# Binding the head-tail connector protein of Lutibacter

The target is the head-tail connector protein from Lutibacter.

Target sequence: MAVYIFKQAHPSPTLISLVDAGKQLKFEKDWEVADELNEKSLVEVYIQAAIKAAENYIGLSINQAKFKLTTNQFTNNLAFTRGPISAIESITYKDEAGDVQTLDNSLYELRPLDRYQQELFFENFDELPTVISGVSNAVTINITTGYGAADELPEDIRSAIYLIMTSLYENRQDSVEKLPKASTVLLQPYRIY

Starting minibinder sequence: SSKEREIRMLIWLLKYLRGQIESYIEIAERRPLTEEEREDFIMYVELFGKALRALEEVLREAQ

Modelled complex:
Amino acid sequence: MAVYIFKQAHPSPTLISLVDAGKQLKFEKDWEVADELNEKSLVEVYIQAAIKAAENYIGLSINQAKFKLTTNQFTNNLAFTRGPISAIESITYKDEAGDVQTLDNSLYELRPLDRYQQELFFENFDELPTVISGVSNAVTINITTGYGAADELPEDIRSAIYLIMTSLYENRQDSVEKLPKASTVLLQPYRIY
Amino acid sequence: SSKEREIRMLIWLLKYLRGQIESYIEIAERRPLTEEEREDFIMYVELFGKALRALEEVLREAQ
């Protein structure tokens, strides 16, 4: 059973340039010369609203987020489906006495599964410590998901975000179901059902 | 006018953000929010506040 403790990373890496987004939205001023605080803050609202709408549509992190996964035992080749893993922050487990122990990070790694997913791999799986039995949270995996830099963001996701921003700027949007059709076409390959 | 256009754009943005906020309020009326839902709700409230501040500034400039 997975129990999520979610905390947004603050500050998150900048995935969408404020300057480029401002030009896309036709804000006519150089932020270094004009009333930069108000315009930058407003452009950031459009960016974050658009990223969140895209995340809601695909079911994956785009901005970095923290998740805590729990399992009843170590599981090799475990795939994570809430977006690209930026980092495994730690793996902890309850030993047979119920005491929390931290697993040495040399014992595991992330391995590519496909373009969008990684798997947690333990080279010497059979040599891992014994965990407490009968406990659903015997193992805890702390993960950071999402993209860590602008150049890691897939271009079709970036294009979809720009389309959503433009729609919010120029057209009515009542809900995420009202996303521009072109944006949902670009996002569809990433969608988790 | 340019200010009138900015006001209309901000009103549309506020309506969108209000709709998102209303979705979380409706959930909260029925059950406690999950941690993920709570973080999303906080984010929308923060974005709404920024958009409101931007509208206030435009209204003051419009005389």

All structures and effects on binding described here are computed predictions, not laboratory measurements.

## The second helix and the target's Phe6

The first candidate changes glutamate 39 to serine in the binder's second helix and is predicted to bind far better than the starting design. Both side chains rest against Phe6, on a target strand, and the binder shifts position. A small neutral residue may suit an aromatic neighbor better than a carboxylate, which is costly to shield from water. This candidate becomes the parent sequence, the basis for further mutation and comparison.

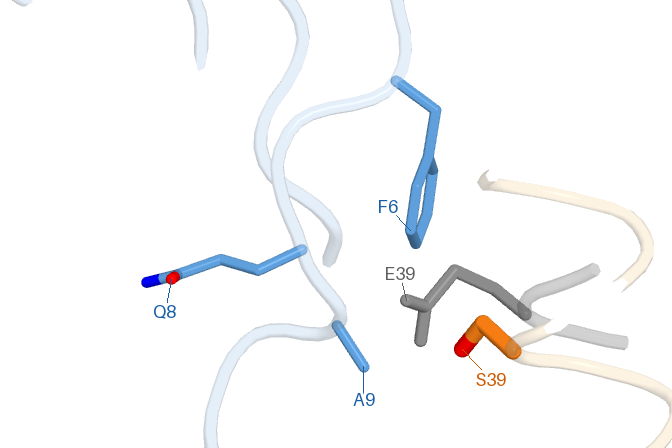
Glutamate 39 to serine, with the old side chain gray, the new one orange, and target Phe6, Gln8 and Ala9 blue. The close-ups each come from a single predicted structure, whose polar contacts are dashed; the text goes by what most predictions agree on, which may be fewer bonds.

## Contacts along both binder helices

Changing methionine 9 to tyrosine in the first helix and aspartate 40 to glutamate in the second is computed to be strongly unfavorable. In the parent, Met9 lies against target Tyr169 and Asp40 forms a salt bridge with target Lys52. The candidate has no reliable placement, so neither the ring nor the longer acid can be singled out.

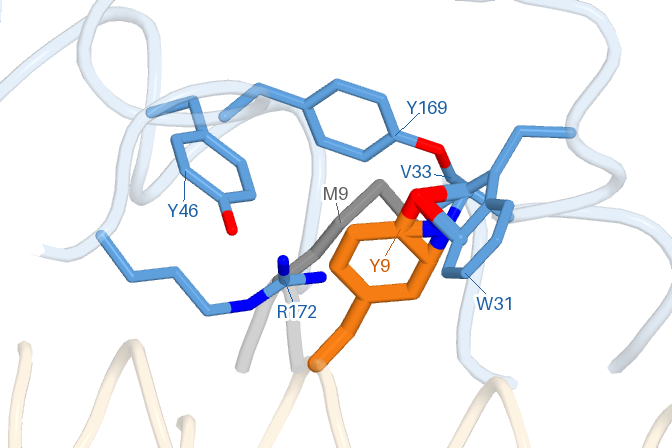
Methionine 9 to tyrosine, with target Trp31, Val33, Tyr46, Tyr169 and Arg172.

Leucine 47 to serine, in the second helix, scores far below the parent sequence. Leucine spans the target's helical residues Val45, Gln48 and Ala49, whereas serine reaches only Val45. Binder Arg5 gains a hydrogen bond to target Tyr169, but that apparently cannot offset the lost hydrophobic coverage.

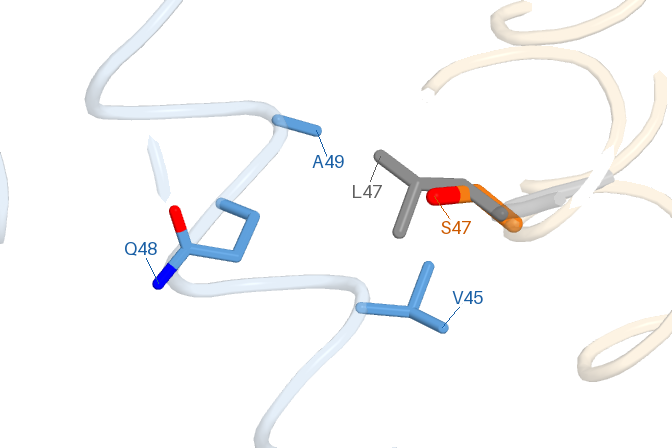
Leucine 47 to serine, with target Val45, Gln48 and Ala49.

A candidate with leucine 10 to phenylalanine and tyrosine 16 to phenylalanine, both in the first helix, is expected to be a much weaker binder. Phe10 still meets target Leu42, and Phe16 adds target Ala49 to the existing contact with Leu168. However, the binder shifts, its Leu47 leaves Ala49, and its Glu6 approaches the like-charged target Glu39. Either mutation could drive this rearrangement.

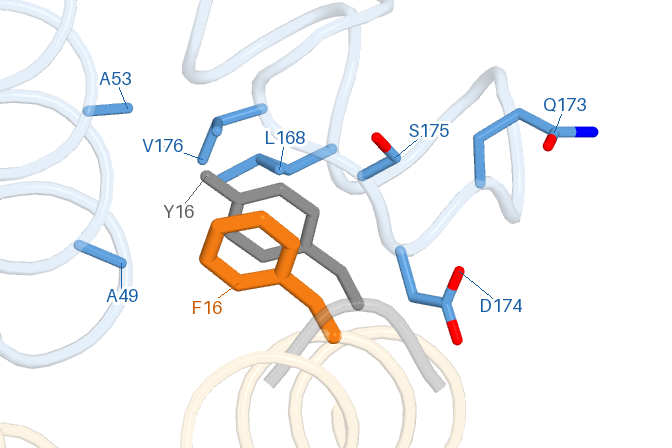
Tyrosine 16 to phenylalanine, with target residues including Ala49, Leu168 and Val176.

Alanine 51 to leucine, in the second helix, is predicted to weaken binding sharply. The alanine has no stable contact with the target, and with leucine the complex is modelled without confidence. The position may lack room for a larger side chain, though the contacts do not show this.

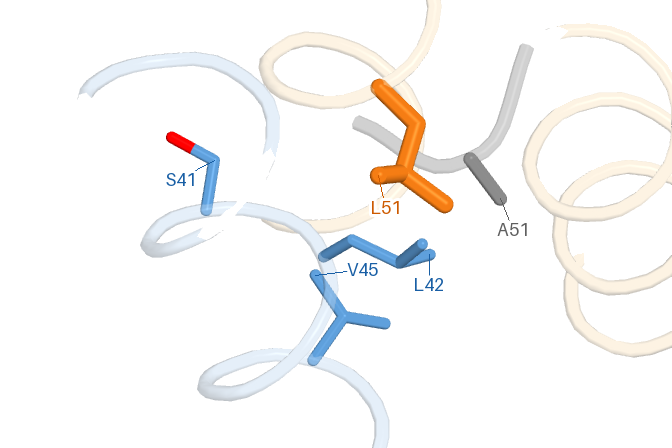
Alanine 51 to leucine, with target Ser41, Leu42 and Val45.

Aspartate 40 to threonine is also predicted to bind far worse. Threonine lacks the charge for the salt bridge to target Lys52, and no dependable binding arrangement emerges. As a lone mutation, it suggests that the aspartate helps anchor the second helix.

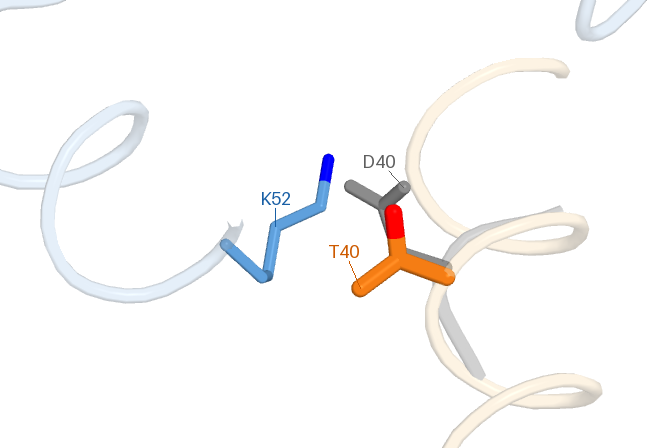
Aspartate 40 to threonine beside target Lys52, with the variant overlaid on the earlier design's pose.

Pairing leucine 10 to phenylalanine with tyrosine 44 to aspartate, in the second helix, scores well below the parent sequence. Where Tyr44 leans on target Lys52, Asp44 adds a salt bridge, and Phe10 stays on target Leu42. The binder again shifts, bringing its Glu6 near target Glu39. Phe10 is common to both candidates that move this way, but losing the tyrosine ring may matter too.

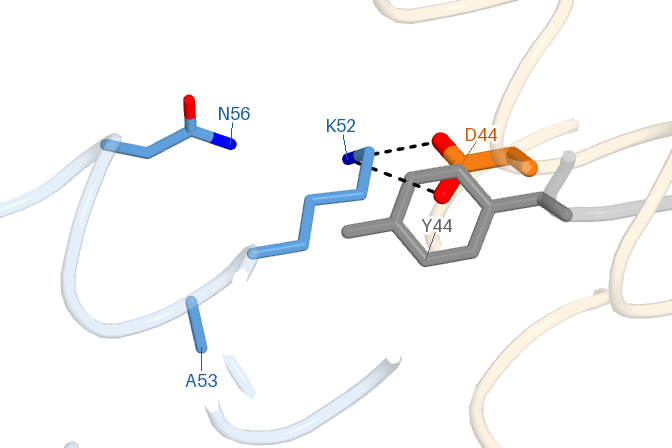
Tyrosine 44 to aspartate, with target Lys52, Ala53 and Asn56.

Methionine 9 to isoleucine with lysine 50 to glutamine, in the second helix, is computed to be highly unfavorable. The parent's Met9 and Lys50 touch target Tyr169 and Val45, respectively, while the candidate cannot be placed with confidence. Both mutations shorten a flexible side chain, but their effects cannot be separated.

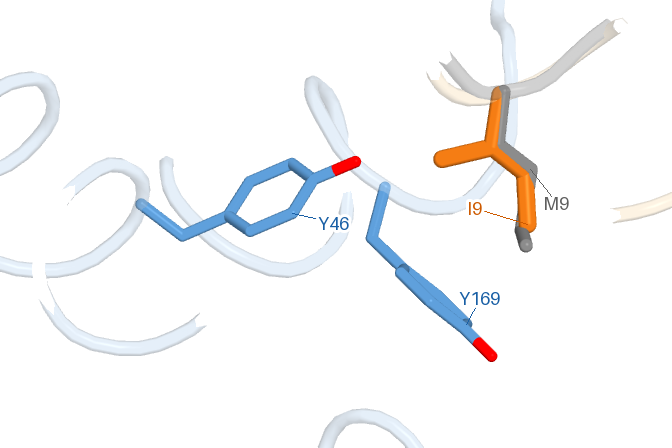
Methionine 9 to isoleucine near target Tyr46 and Tyr169, with the variant overlaid on the earlier design's pose.

With arginine 8 to leucine and leucine 17 to phenylalanine in the first helix, the design is expected to bind much more weakly. Arg8 only grazes target Asn171, and Leu17 just brushes target Val45 and Ala49. The candidate's placement is uncertain, and such marginal contacts do not explain why.

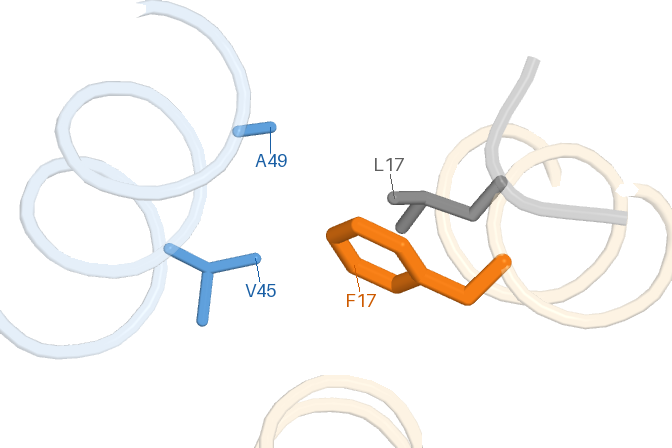
Leucine 17 to phenylalanine, with target Val45 and Ala49.

## Around the target's Gln48 and Leu168

Glycine 19 to alanine in the first helix, together with methionine 43 to tyrosine in the second, is predicted to strengthen binding. Position 19 has no lasting target contact either way, though alanine generally stabilizes helices. Met43 lies on target Lys52, whereas Tyr43 both rests on and hydrogen-bonds to target Gln48, a plausible fit for a ring with a polar tip.

As the binder shifts, its Arg5 bonds to the backbone of target Leu25 and its Glu6 meets target Phe27. Glu6 also nears target Glu39, and binder Leu47 leaves target Ala49, so those two changes need not be harmful overall. Both mutations enter the parent sequence, with the credit undivided.

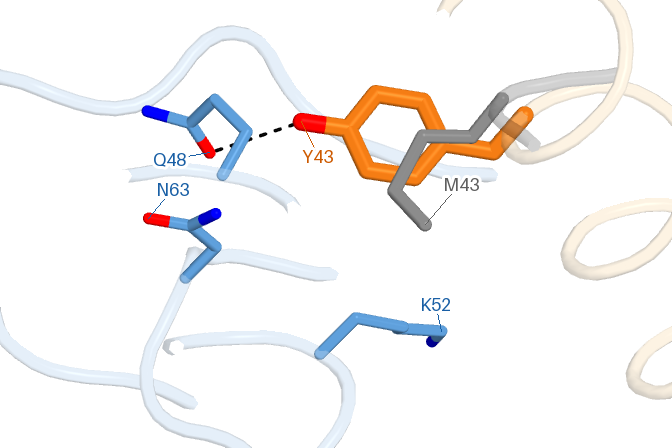
Methionine 43 to tyrosine, with target Gln48, Lys52 and Asn63.

Tyrosine 16 to tryptophan plus glutamate 36 to isoleucine, in the second helix, scores far below the new parent. Trp16 keeps target Leu168 and Val176, reaches Ala53, and hydrogen-bonds to Gln173 and the Val176 backbone. Ile36 still touches target Phe67 but gives up Phe6 and the salt bridge to Arg82. Binder Arg5 and Glu6 also lose their hold on target Leu25 and Phe27. These losses may outweigh what the larger ring adds.

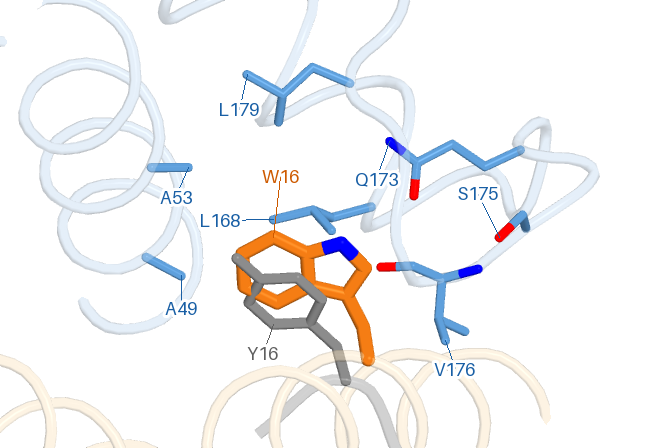
Tyrosine 16 to tryptophan, with target residues including Ala53, Leu168, Gln173 and Val176.

Leucine 47 to phenylalanine is predicted to bind far worse. The binder docks differently, with Phe47 against target Glu155, Asp156 and Leu186 instead of Val45 and Gln48. Since serine is also disfavored here, the original site seems to need a hydrophobic side chain of about leucine's size and shape.

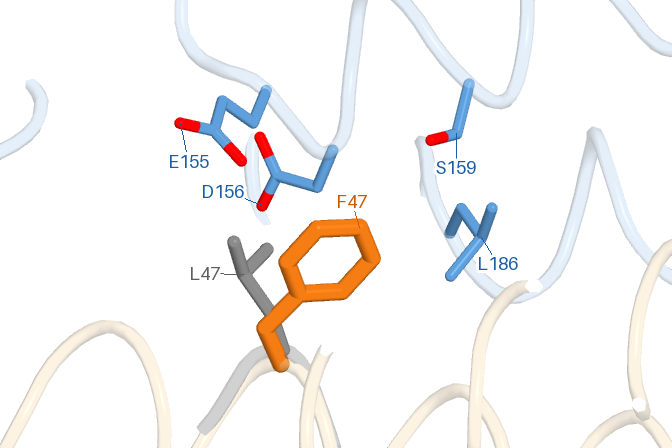
Leucine 47 to phenylalanine, with the old binder overlaid on the new pose near target Glu155, Asp156, Ser159 and Leu186.

## The first helix and the target's Leu42 and Tyr169

Tryptophan 12 to asparagine and leucine 17 to valine, both in the first helix, together score above the parent sequence. Trp12 lies on target Tyr169 and Arg172, while Asn12 hydrogen-bonds to the Tyr169 backbone and touches Asn171. A compact amide may suit this polar edge. Val17 withdraws from the target, and binder Leu47 regains target Ala49. Binder Tyr43 now bonds to the backbone of target Gln48, and binder Lys50 gains a hydrogen bond to that glutamine. Either mutation may be responsible, and both are carried forward.

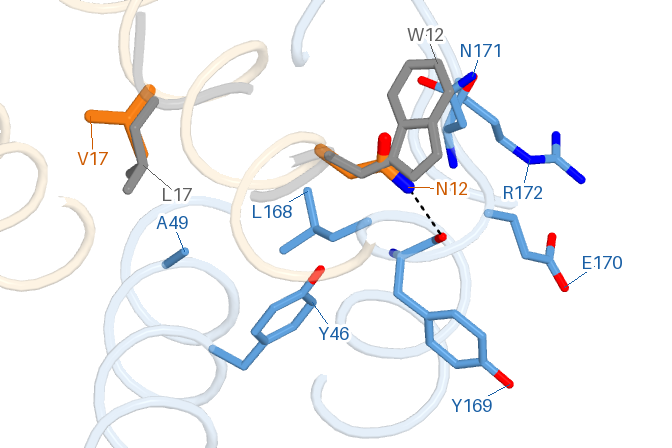
Tryptophan 12 to asparagine and leucine 17 to valine, with target residues including Ala49, Tyr169, Asn171 and Arg172.

Serine 2 to arginine with leucine 10 to isoleucine, again in the first helix, is computed to be strongly unfavorable. Neither residue at position 2 engages the target steadily. Ile10 retains target Leu42, but binder Glu6 loses target Phe27 and Leu42, and binder Lys50 loses its bond to target Gln48. Position 10 may be sensitive to shape, although neither isoleucine nor phenylalanine is tested alone.

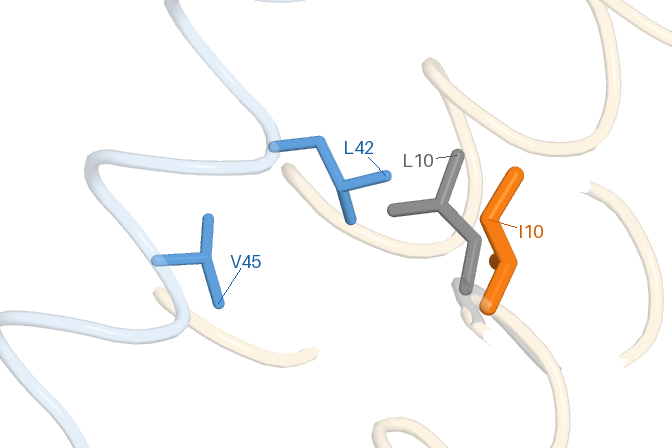
Leucine 10 to isoleucine, with target Leu42 and Val45.

Methionine 9 to glutamine, combined with valine 58 to isoleucine in the second helix, is expected to give a much weaker binder. In this parent, Met9 nestles among target Leu25, Phe27, Leu42, Tyr46 and Tyr169. Gln9 hydrogen-bonds to Tyr169 but abandons the rest of the cluster, probably a poor trade in a hydrophobic pocket. Position 58 loses only a glancing contact with target Asn38.

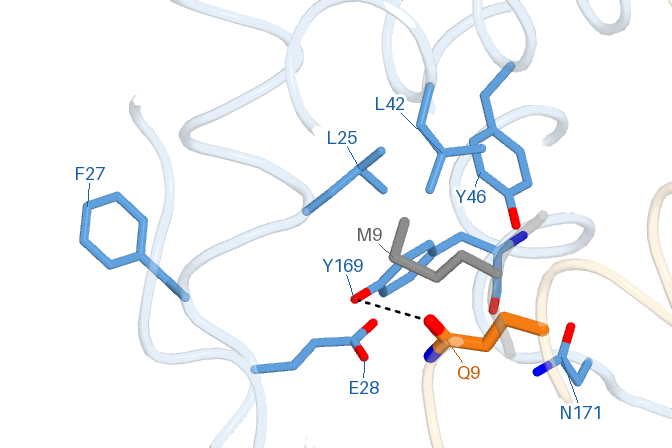
Methionine 9 to glutamine, with target residues including Leu25, Phe27, Leu42, Tyr46 and Tyr169.

Methionine 9 to isoleucine with tyrosine 16 to lysine is predicted to weaken binding greatly. The binder adopts another pose: Ile9 leaves the methionine's pocket for target Ser159, Tyr162 and Leu163, and Lys16 exchanges the contact with target Leu168 for a salt bridge to Glu155. The pocket may prefer methionine's flexible, unbranched chain, but every replacement of Met9 comes with a second mutation.

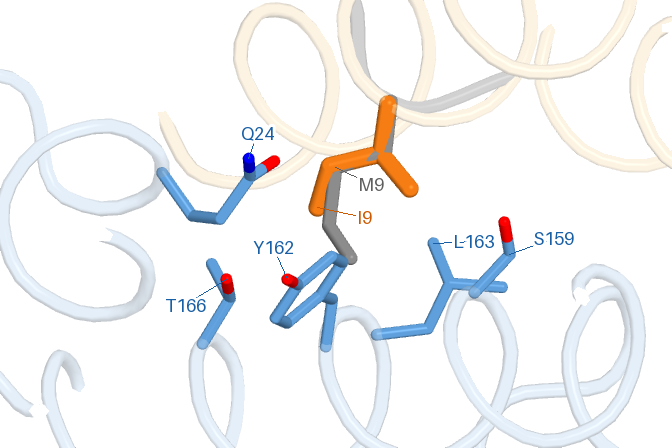
Methionine 9 to isoleucine, with the old binder overlaid on the new pose near target Gln24, Ser159, Tyr162, Leu163 and Thr166.

## Position 43 and the rim of the interface

Glutamate 35 to methionine and tyrosine 43 to methionine, both in the second helix, score far below the parent sequence. Position 35 only skims target Phe6, and as methionine also Lys7. Met43 keeps target Lys52 but loses both packing and hydrogen bonding with Gln48, while the first helix loosens its contacts with target Leu25, Phe27 and Leu42. Losing the tyrosine is the likelier cause, though it is not isolated.

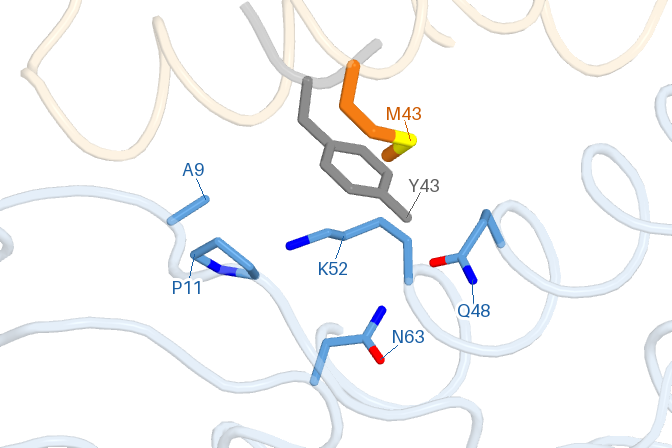
Tyrosine 43 to methionine, with target Ala9, Pro11, Gln48, Lys52 and Asn63.

Glutamate 6 to leucine in the first helix, with tyrosine 43 to leucine, is predicted to bind worse. Leu6 keeps target Phe27, trades Leu42 for packing against Glu39, and removes the like-charge pairing there. Leu43 touches only target Lys52, and hydrogen bonds from binder Tyr44 and Lys50 to target Asn56 and Gln48 disappear. Any relief of repulsion seems too small to make up for these losses.

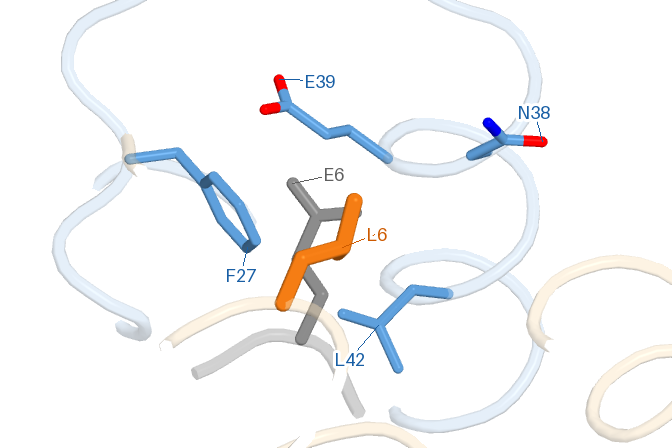
Glutamate 6 to leucine, with target Phe27, Asn38, Glu39 and Leu42.

## What the target favors

The best design combines glutamate 39 to serine, glycine 19 to alanine, methionine 43 to tyrosine, tryptophan 12 to asparagine and leucine 17 to valine. It is predicted to bind far better than the starting design, and its interface is modelled with confidence.

Final sequence: SSKEREIRMLINLLKYVRAQIESYIEIAERRPLTEEERSDFIYYVELFGKALRALEEVLREAQ

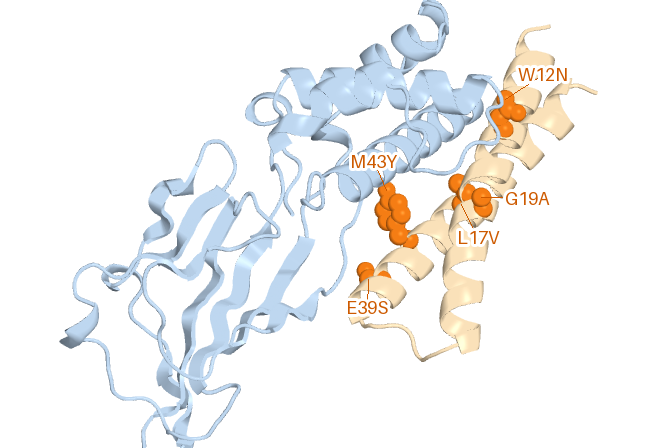
The final complex, with the target pale blue, the binder pale orange, and side chains that differ from the start as orange spheres.

The predictions favor a closely fitted hydrophobic center. On the binder's first helix, Met9 fills the pocket around target Phe27, Tyr46 and Tyr169, Leu10 and Leu13 cover target Leu42, Val45 and Tyr46, and Tyr16 rests on target Leu168. On the second, Leu47 needs a medium-sized aliphatic side chain for target Val45, Gln48 and Ala49.

Around this center, they favor a small neutral residue at binder position 39 beside target Phe6, and aspartate at 40 opposite target Lys52. With less direct evidence, they support Glu36 facing target Arg82, Tyr43 at target Gln48, Tyr44 at target Lys52, and Asn12 at the target's Tyr169 backbone.

They argue against enlarging binder Ala51, replacing Leu47 with something small or aromatic, and removing the charge of Asp40. Replacements of Met9, Leu10 and Tyr16 also fare poorly, though only in paired mutations. A new hydrogen bond or salt bridge is no guarantee of better predicted binding when existing packing is disturbed.